# Nanobody mutations against ComFB

The target was the late competence development protein ComFB.

Target sequence: MSIDFTSIHNHNENAVFEAVLAAAPAHPGLAGDGELLADVACFALNRLQPRYIRHAVDFSFYLSEREREESARQIAEAVDFAFGFVQARVAMRARG

Starting nanobody, numbered sequentially along the chain: EVQLVESGGGLVQPGGSLRLSCAASGFTSNIIADGWFRQAPGQEREFVAAISRSGLFTDYSDSAEGRFTISRDNAKNTVYLQMNSLKPEDTGVYFCARAEKVSPTYTKIVWGQGTQVTVSS

Computed backbone of the complex, before any changes:
């Protein structure tokens, strides 16, 4: 018997990654540093309700338009918050 | 430009409580987050707590977790820090800060002038 756990993924990942890349230009101190951008994505994912799925079409098929809009707003807010958090911590380290 | 004014600091005994307020005034751009930082004499300013623009997301330092609560009232343009179970090591000047997205390529951080919190027996 072979069990393939690699088919499980967090549905929020692609939306968060796209949102991080879209918002990065507003944060020039972070935008050129892939490690910091990954930290931003990680912090954002950890604050969102996880949505583990095996089949992306099934999840999207069952969401209402209101639910899709609310999810997009929450993801954007989480990403903005993560950028602010990471940027503040970088500024504190540079001063120390 | 937005201006931030802290209030609510003071002298309190260990185990006591204080509620700090950060009132924002002036022109406000797209808010990313508000936060509280503190600085004890001879030490660097350290993160205490942060809250997202709607209040949906919060974050706390290890020392604040479980004792402090950040909240906001957007109708009053005010952010609060409820501090319970205060300890002498919480002594310092508490600053509020706001991160704002001014343009698609520029984010600004604005700081208040601070309010003193002293915890001693």
């Amino acid at each position: 018997m072979s069990i393939d756990f690699t088919s499980i993924h967090n549905h929020n990942e692609n939306a968060v990654f796209e949102a991080v890349l879209a918002a990065a230009p507003a944060h020039p101190g972070l935008a050129g540093d892939g490690e910091l951008l990954a930290d931003v994505a990680c912090f954002a994912l950890n604050r969102l309700q996880p949505r583990y799925i095996r089949h992306a079409v099934d999840f999207s098929f069952y969401l209402s338009e209101r639910e899709r809009e609310e999810s997009a707003r929450q993801i954007a807010e989480a990403v903005d918050f993560a950028f602010g958090f990471v940027q503040a911590r970088v500024a504190m380290r540079a001063r120390g | 430009e937005v201006q931030l004014v802290e209030s609510g600091g003071g002298l309190v005994q260990p185990g006591g409580s204080l509620r700090l307020s950060c009132a924002a005034s002036g022109f406000t751009s797209n808010i990313i987050a508000d936060g509280w930082f503190r600085q004890a004499p001879g030490q660097e300013r350290e993160f205490v707590a942060a809250i997202s623009r709607s209040g949906l997301f919060t974050d706390y330092s290890d020392s604040a977790e479980g004792r402090f609560t950040i909240s906001r009232d957007n109708a009053k343009n005010t952010v609060y820090l409820q501090m319970n179970s205060l300890k002498p090591e919480d002594t310092g000047v508490y600053f509020c800060a706001r991160a704002e997205k001014v343009s698609p390529t520029y984010t600004k951080i604005v700081w208040g002038q601070g309010t003193q919190v002293t915890v001693s027996s």

All structures and binding effects described here were predicted by computation, and none was measured in a laboratory.

Mutant 1. F57A, in CDR2 of the starting nanobody, caused a large predicted loss of affinity. The phenylalanine had rested against target residues R47, E77, A78 and F81, whereas the alanine mutant had no reliable bound structure. A methyl group probably could not fill the space that the ring had occupied among these helical residues. The starting design remained the current lead.

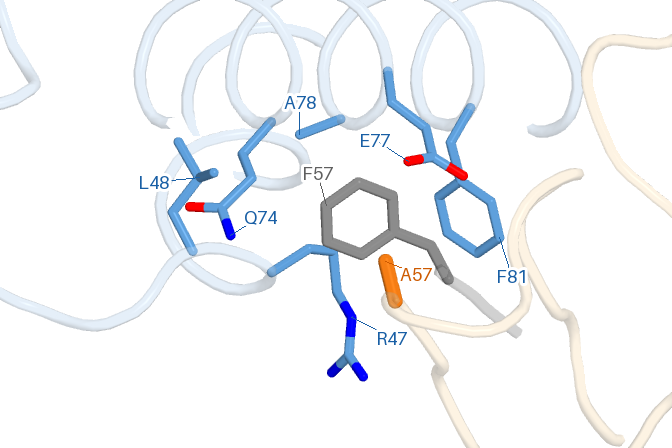
F57A, with the old side chain in gray, the new one in orange, and target residues R47, L48, Q74, E77, A78 and F81 in blue. Here and below, any dashes link polar atoms that lie close in one sampled model; the text goes by what most predictions agree on, which may be fewer bonds.

Mutant 2. With P104Y in CDR3, predicted affinity fell. The backbone of P104 had hydrogen-bonded to the backbone of target A26, and the mutant could not be placed on the target with confidence. Proline restricts backbone motion, so it may have held the loop in a shape suited to that bond. The mutation was dropped.

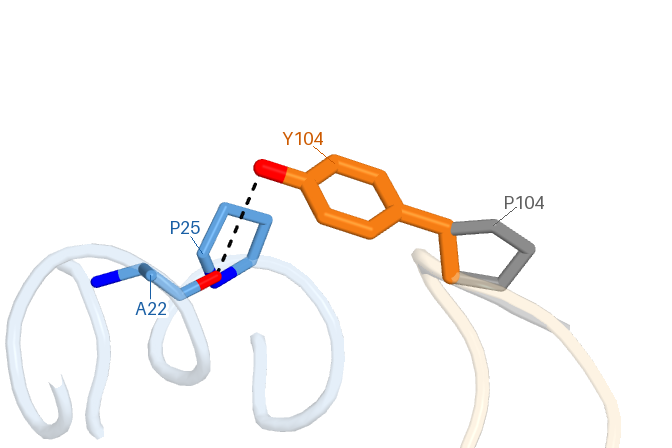
P104Y, shown with target residues A22 and P25.

Mutant 3. S52D in CDR2 lowered predicted affinity sharply. The serine had hydrogen-bonded to target E77 while fitting against E77 and F81. With aspartate, no dependable binding mode emerged. The likely reason was that a hydrogen-bond donor had been replaced by a negative charge beside an acidic target residue. Serine was retained.

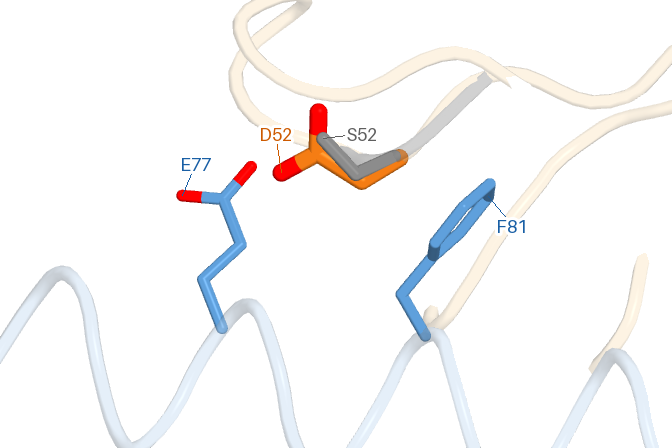
S52D laid onto the earlier design's pose, with target residues E77 and F81.

Mutant 4. T107S in CDR3 brought a predicted gain in affinity. The threonine had hydrogen-bonded to the backbone of target A26 and leaned against target H27. Serine preserved the bonding to A26 and added hydrogen bonds to target H27 and Q87. Removing the methyl group may have let the hydroxyl turn toward these polar partners. This mutant became the current lead.

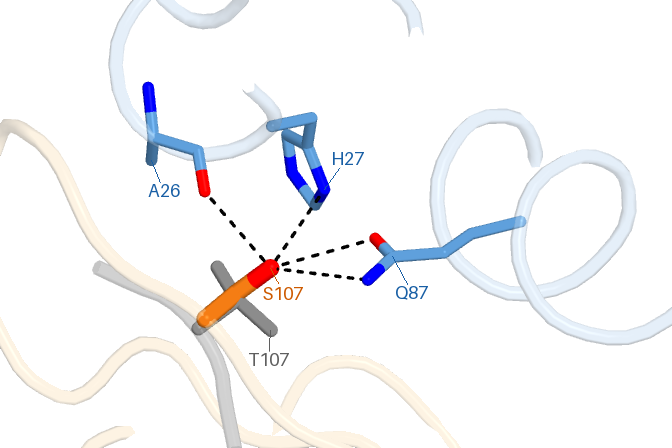
T107S, shown with target residues A26, H27 and Q87.

Mutant 5. Adding T105D in CDR3 left predicted affinity essentially unchanged. Threonine and aspartate alike only grazed target P25, A26 and P28. The position seemed to lie at the rim of the interface, where a new charge could remain exposed to water at little cost or benefit. The current lead kept T105.

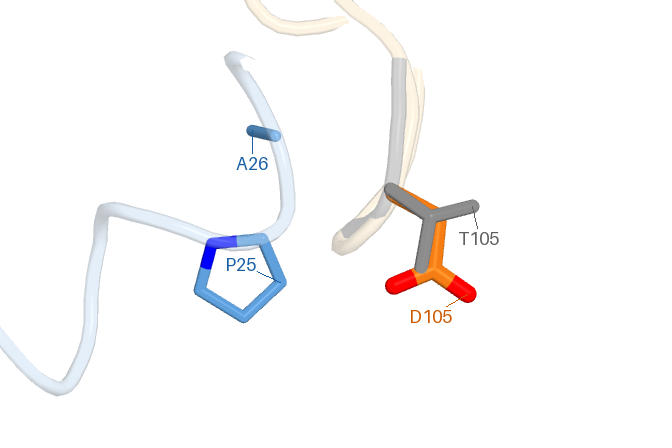
T105D, shown with target residues P25 and A26.

Mutant 6. The CDR2 mutation S54M produced a steep fall in predicted affinity. S54 had hydrogen-bonded to target E77 through both its backbone and its side chain, and methionine left the binding geometry uncertain. The longer, nonpolar side chain had no hydroxyl to offer the carboxylate and may also have crowded the loop. It was not kept.

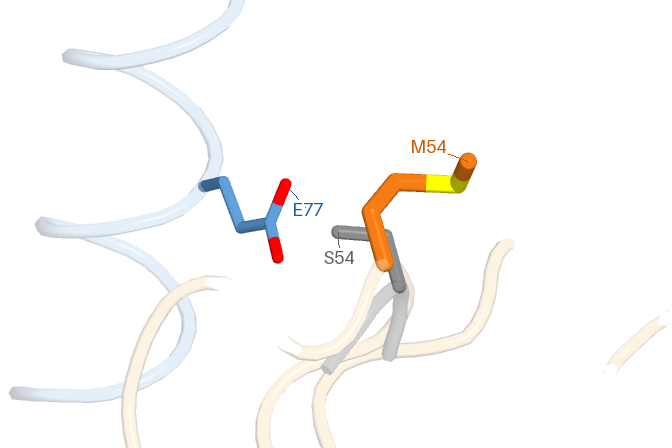
S54M, shown with target residue E77.

Mutant 7. A50Y in CDR2 gave a predicted loss of affinity. Alanine had touched target F81. Tyrosine reached target G84 and F85 as well, and nanobody F37 gained contact with target A88. These added contacts did not explain the loss, although fitting a large ring into a small residue's place may have introduced strain. The current lead kept A50.

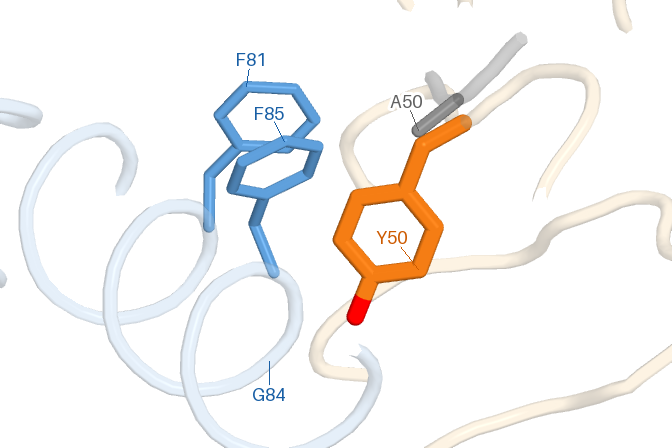
A50Y, shown with target residues F81, G84 and F85.

Mutant 8. With S52H in CDR2, predicted affinity fell far below that of the current lead. The serine had bonded to target E77 and sat against target F81, but histidine yielded no trustworthy complex. Since histidine can also donate hydrogen bonds, this result and S52D together suggested that the site needed a side chain that was both small and a donor. The mutation was discarded.

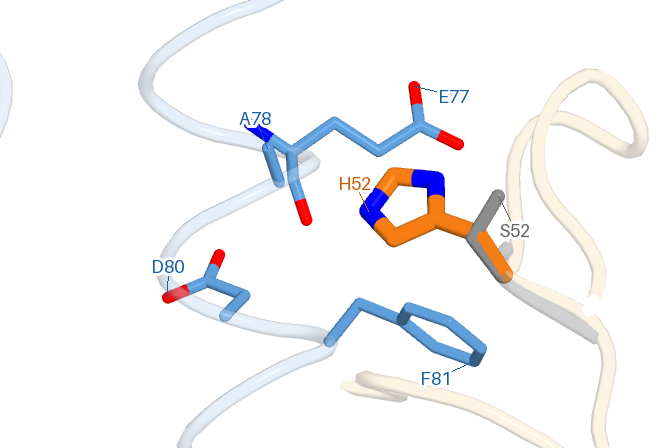
S52H laid onto the earlier design's pose, with target residues E77, A78, D80 and F81.

Mutant 9. F57I in CDR2 led to a large predicted loss of affinity. In the current lead, the ring lay against target R47, L48, E77, A78 and F81, while the mutant's placement was unresolved. Hydrophobicity alone was apparently insufficient, as branched isoleucine lacks the reach and flat face of phenylalanine. F57 stayed.

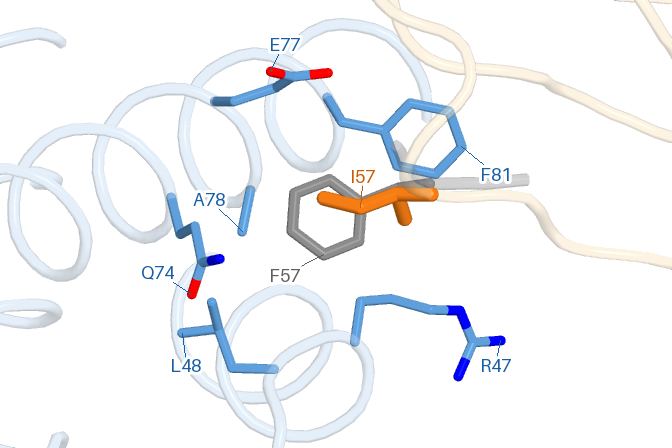
F57I, shown with target residues R47, L48, Q74, E77, A78 and F81.

Mutant 10. When I109T was introduced in CDR3, predicted affinity rose. Isoleucine had contacted target A88, whereas threonine made no persistent contact with the target, so the contacts did not account for the gain. A smaller, more polar side chain may have better suited a partly exposed position. The mutant became the current lead, carrying T107S and I109T.

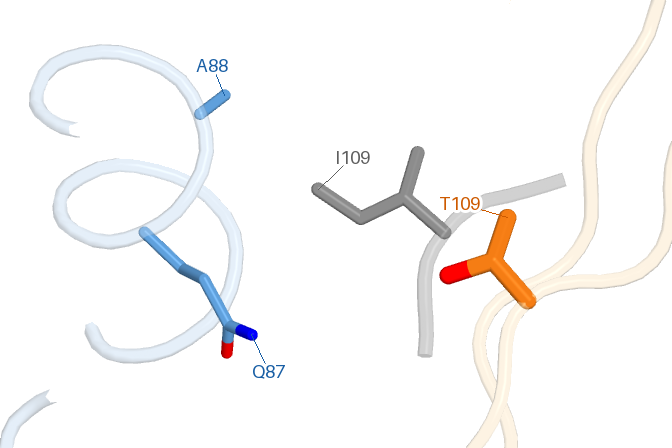
I109T, shown with target residues Q87 and A88.

Mutant 11. F57L in CDR2 reduced predicted affinity severely. Phenylalanine had bridged target R47, E77, A78 and F81, and no convincing bound arrangement was found with leucine. As with isoleucine, an aliphatic side chain seemed unable to replace an aromatic ring, which can interact favorably with both arginine and another phenylalanine. The current lead was unchanged.

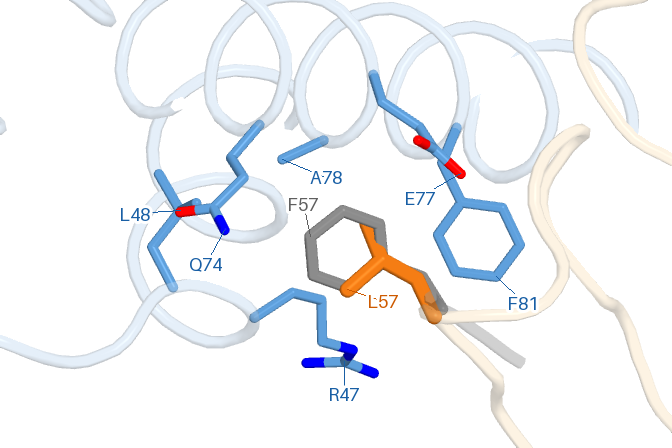
F57L, shown with target residues R47, L48, Q74, E77, A78 and F81.

Mutant 12. For S54D in CDR2, the predicted loss of affinity was large. The serine's backbone and hydroxyl had engaged target E77, and the aspartate mutant could not be positioned reliably. Repulsion between carboxylates probably contributed, but the similar result with uncharged methionine pointed to the loss of the small hydroxyl side chain as a shared cause. S54 was retained.

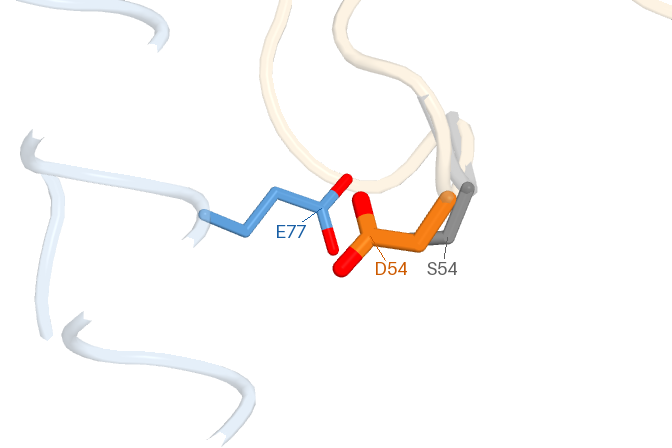
S54D laid onto the earlier design's pose, with target residue E77.

Mutant 13. S107Y in CDR3 made predicted affinity fall sharply. In the current lead, the serine hydrogen-bonded to the backbone of target A26, while tyrosine gave no well-defined complex. Its hydroxyl sits at the far end of a bulky ring and probably could not make the same close approach. Serine was carried forward.

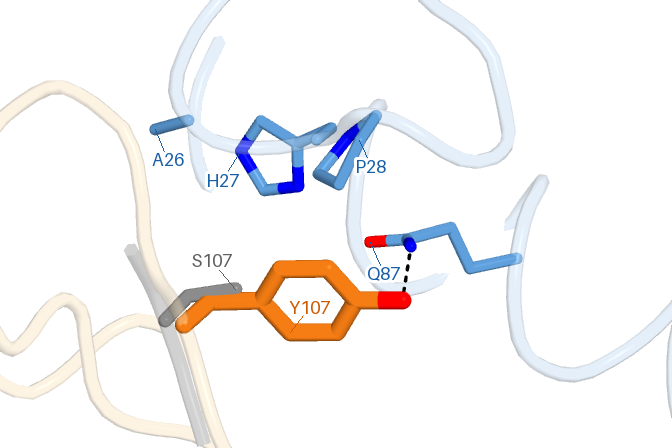
S107Y, shown with target residues A26, H27, P28 and Q87.

Mutant 14. D59F in CDR2 raised predicted affinity. Aspartate had formed a salt bridge with target R47 and touched target F81, whereas phenylalanine nestled against target F43, R47, F81 and F85. Elsewhere, nanobody F37 and F47 picked up contacts with target M92 and F85, respectively, and nanobody K101 lost a salt bridge to target D80. Covering the aromatic patch apparently outweighed the lost charge pairs. D59F joined T107S and I109T in the current lead.

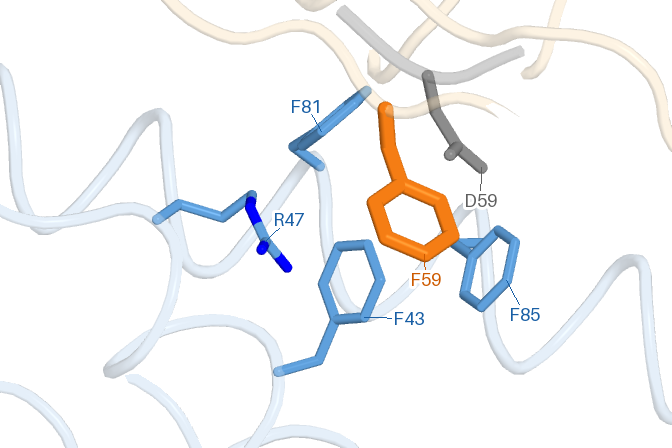
D59F, shown with target residues F43, R47, F81 and F85.

Mutant 15. The CDR1 mutation I32L yielded a predicted gain in affinity. Leucine kept isoleucine's contact with target D80 and extended to target G84. Nanobody A33 and A99 also met G84, and the backbone of nanobody K108 hydrogen-bonded to target Q87. Moving the side-chain branch farther from the backbone may have let the loops settle closer to the helix, where glycine leaves room. The mutation was added to the current lead.

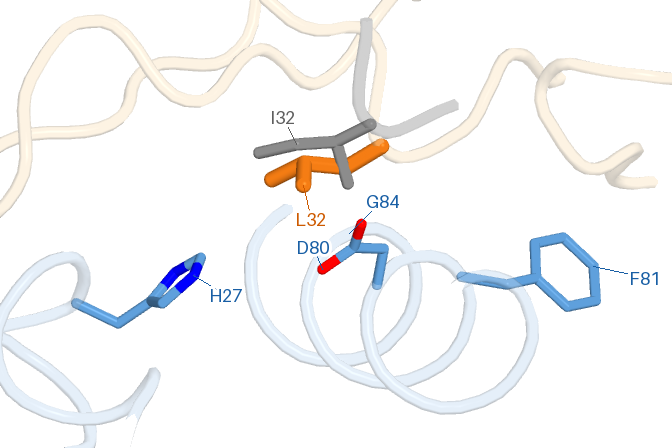
I32L, shown with target residues H27, D80, F81 and G84.

Mutant 16. With F57E in CDR2, predicted affinity dropped steeply. The ring had been surrounded by target R47, L48, Q74, E77, A78 and F81, and glutamate gave no credible binding mode. Although it might have paired with R47, it gave up the aromatic surface and would probably have put a negative charge near E77. The mutation was not adopted.

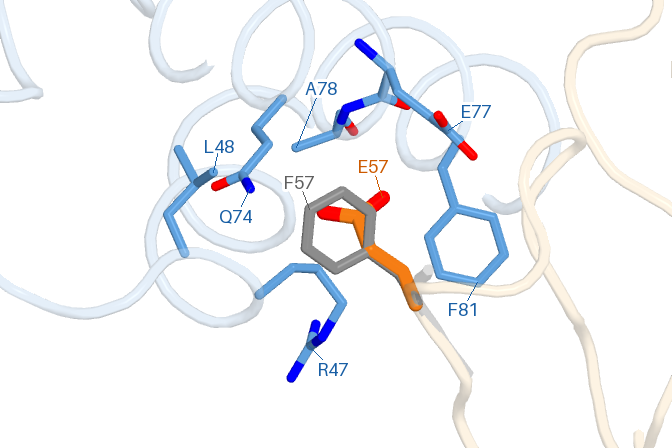
F57E laid onto the earlier design's pose, with target residues R47, L48, Q74, E77, A78 and F81.

Mutant 17. Y106N in CDR3 made no appreciable difference to predicted affinity. Tyrosine had only brushed target A26, and asparagine was in similarly faint contact with target P25, A26 and P28. The ring appeared to contribute little at this peripheral position. The current lead kept Y106.

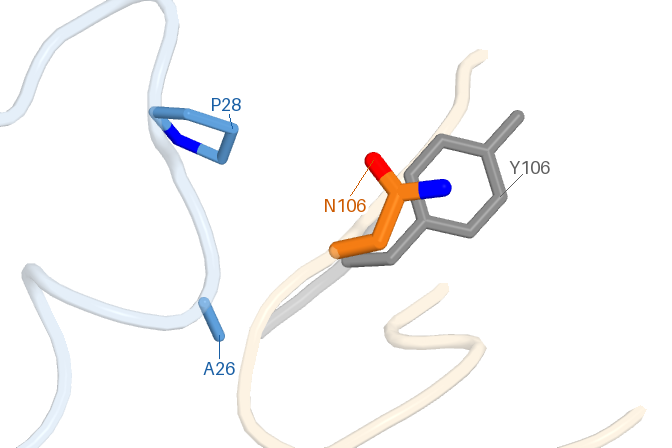
Y106N, shown with target residues A26 and P28.

The best design overall was mutant 15, which combined I32L, D59F, T107S and I109T. Its predicted affinity was far above that of the starting nanobody, and its interface was modelled with confidence.

Final sequence: EVQLVESGGGLVQPGGSLRLSCAASGFTSNILADGWFRQAPGQEREFVAAISRSGLFTFYSDSAEGRFTISRDNAKNTVYLQMNSLKPEDTGVYFCARAEKVSPTYSKTVWGQGTQVTVSS

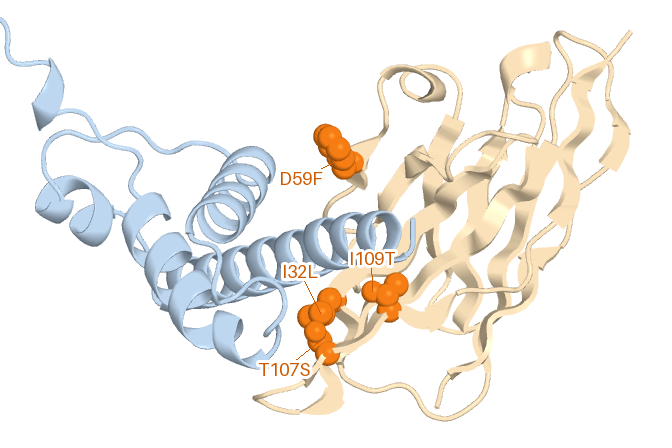
The whole final complex, with the target in pale blue, the nanobody in pale orange, and side chains that differ from the start as orange spheres.

The predictions favored a binder that covered the target helix from Q74 to M92, with CDR2 carrying much of the interface. Phenylalanine was preferred at nanobody positions 57 and 59, around target R47 and F81. Small hydroxyl side chains were favored at positions 52 and 54, where the serines hydrogen-bonded to target E77. Nanobody R53 paired with target D80, and framework residues F37, R45 and F47 together covered target F85, A88 and M92, although none of these nanobody positions was mutated.

Outside CDR2, the predictions favored modest adjustments of shape and polarity. Leucine suited nanobody position 32 beside target G84, and serine suited position 107 beside target A26 and H27. Proline was preferred to tyrosine at 104. Threonine was preferred to isoleucine at 109 and hydrogen-bonded to target Q87 in the final model, though that bond was not evident when the mutation was introduced. Positions 105 and 106 each tolerated the polar replacement tried.

The changes to avoid, according to these predictions, were small, aliphatic or acidic replacements for nanobody F57, acidic or larger residues at 52 and 54, and bulky rings at 50, 104 and 107.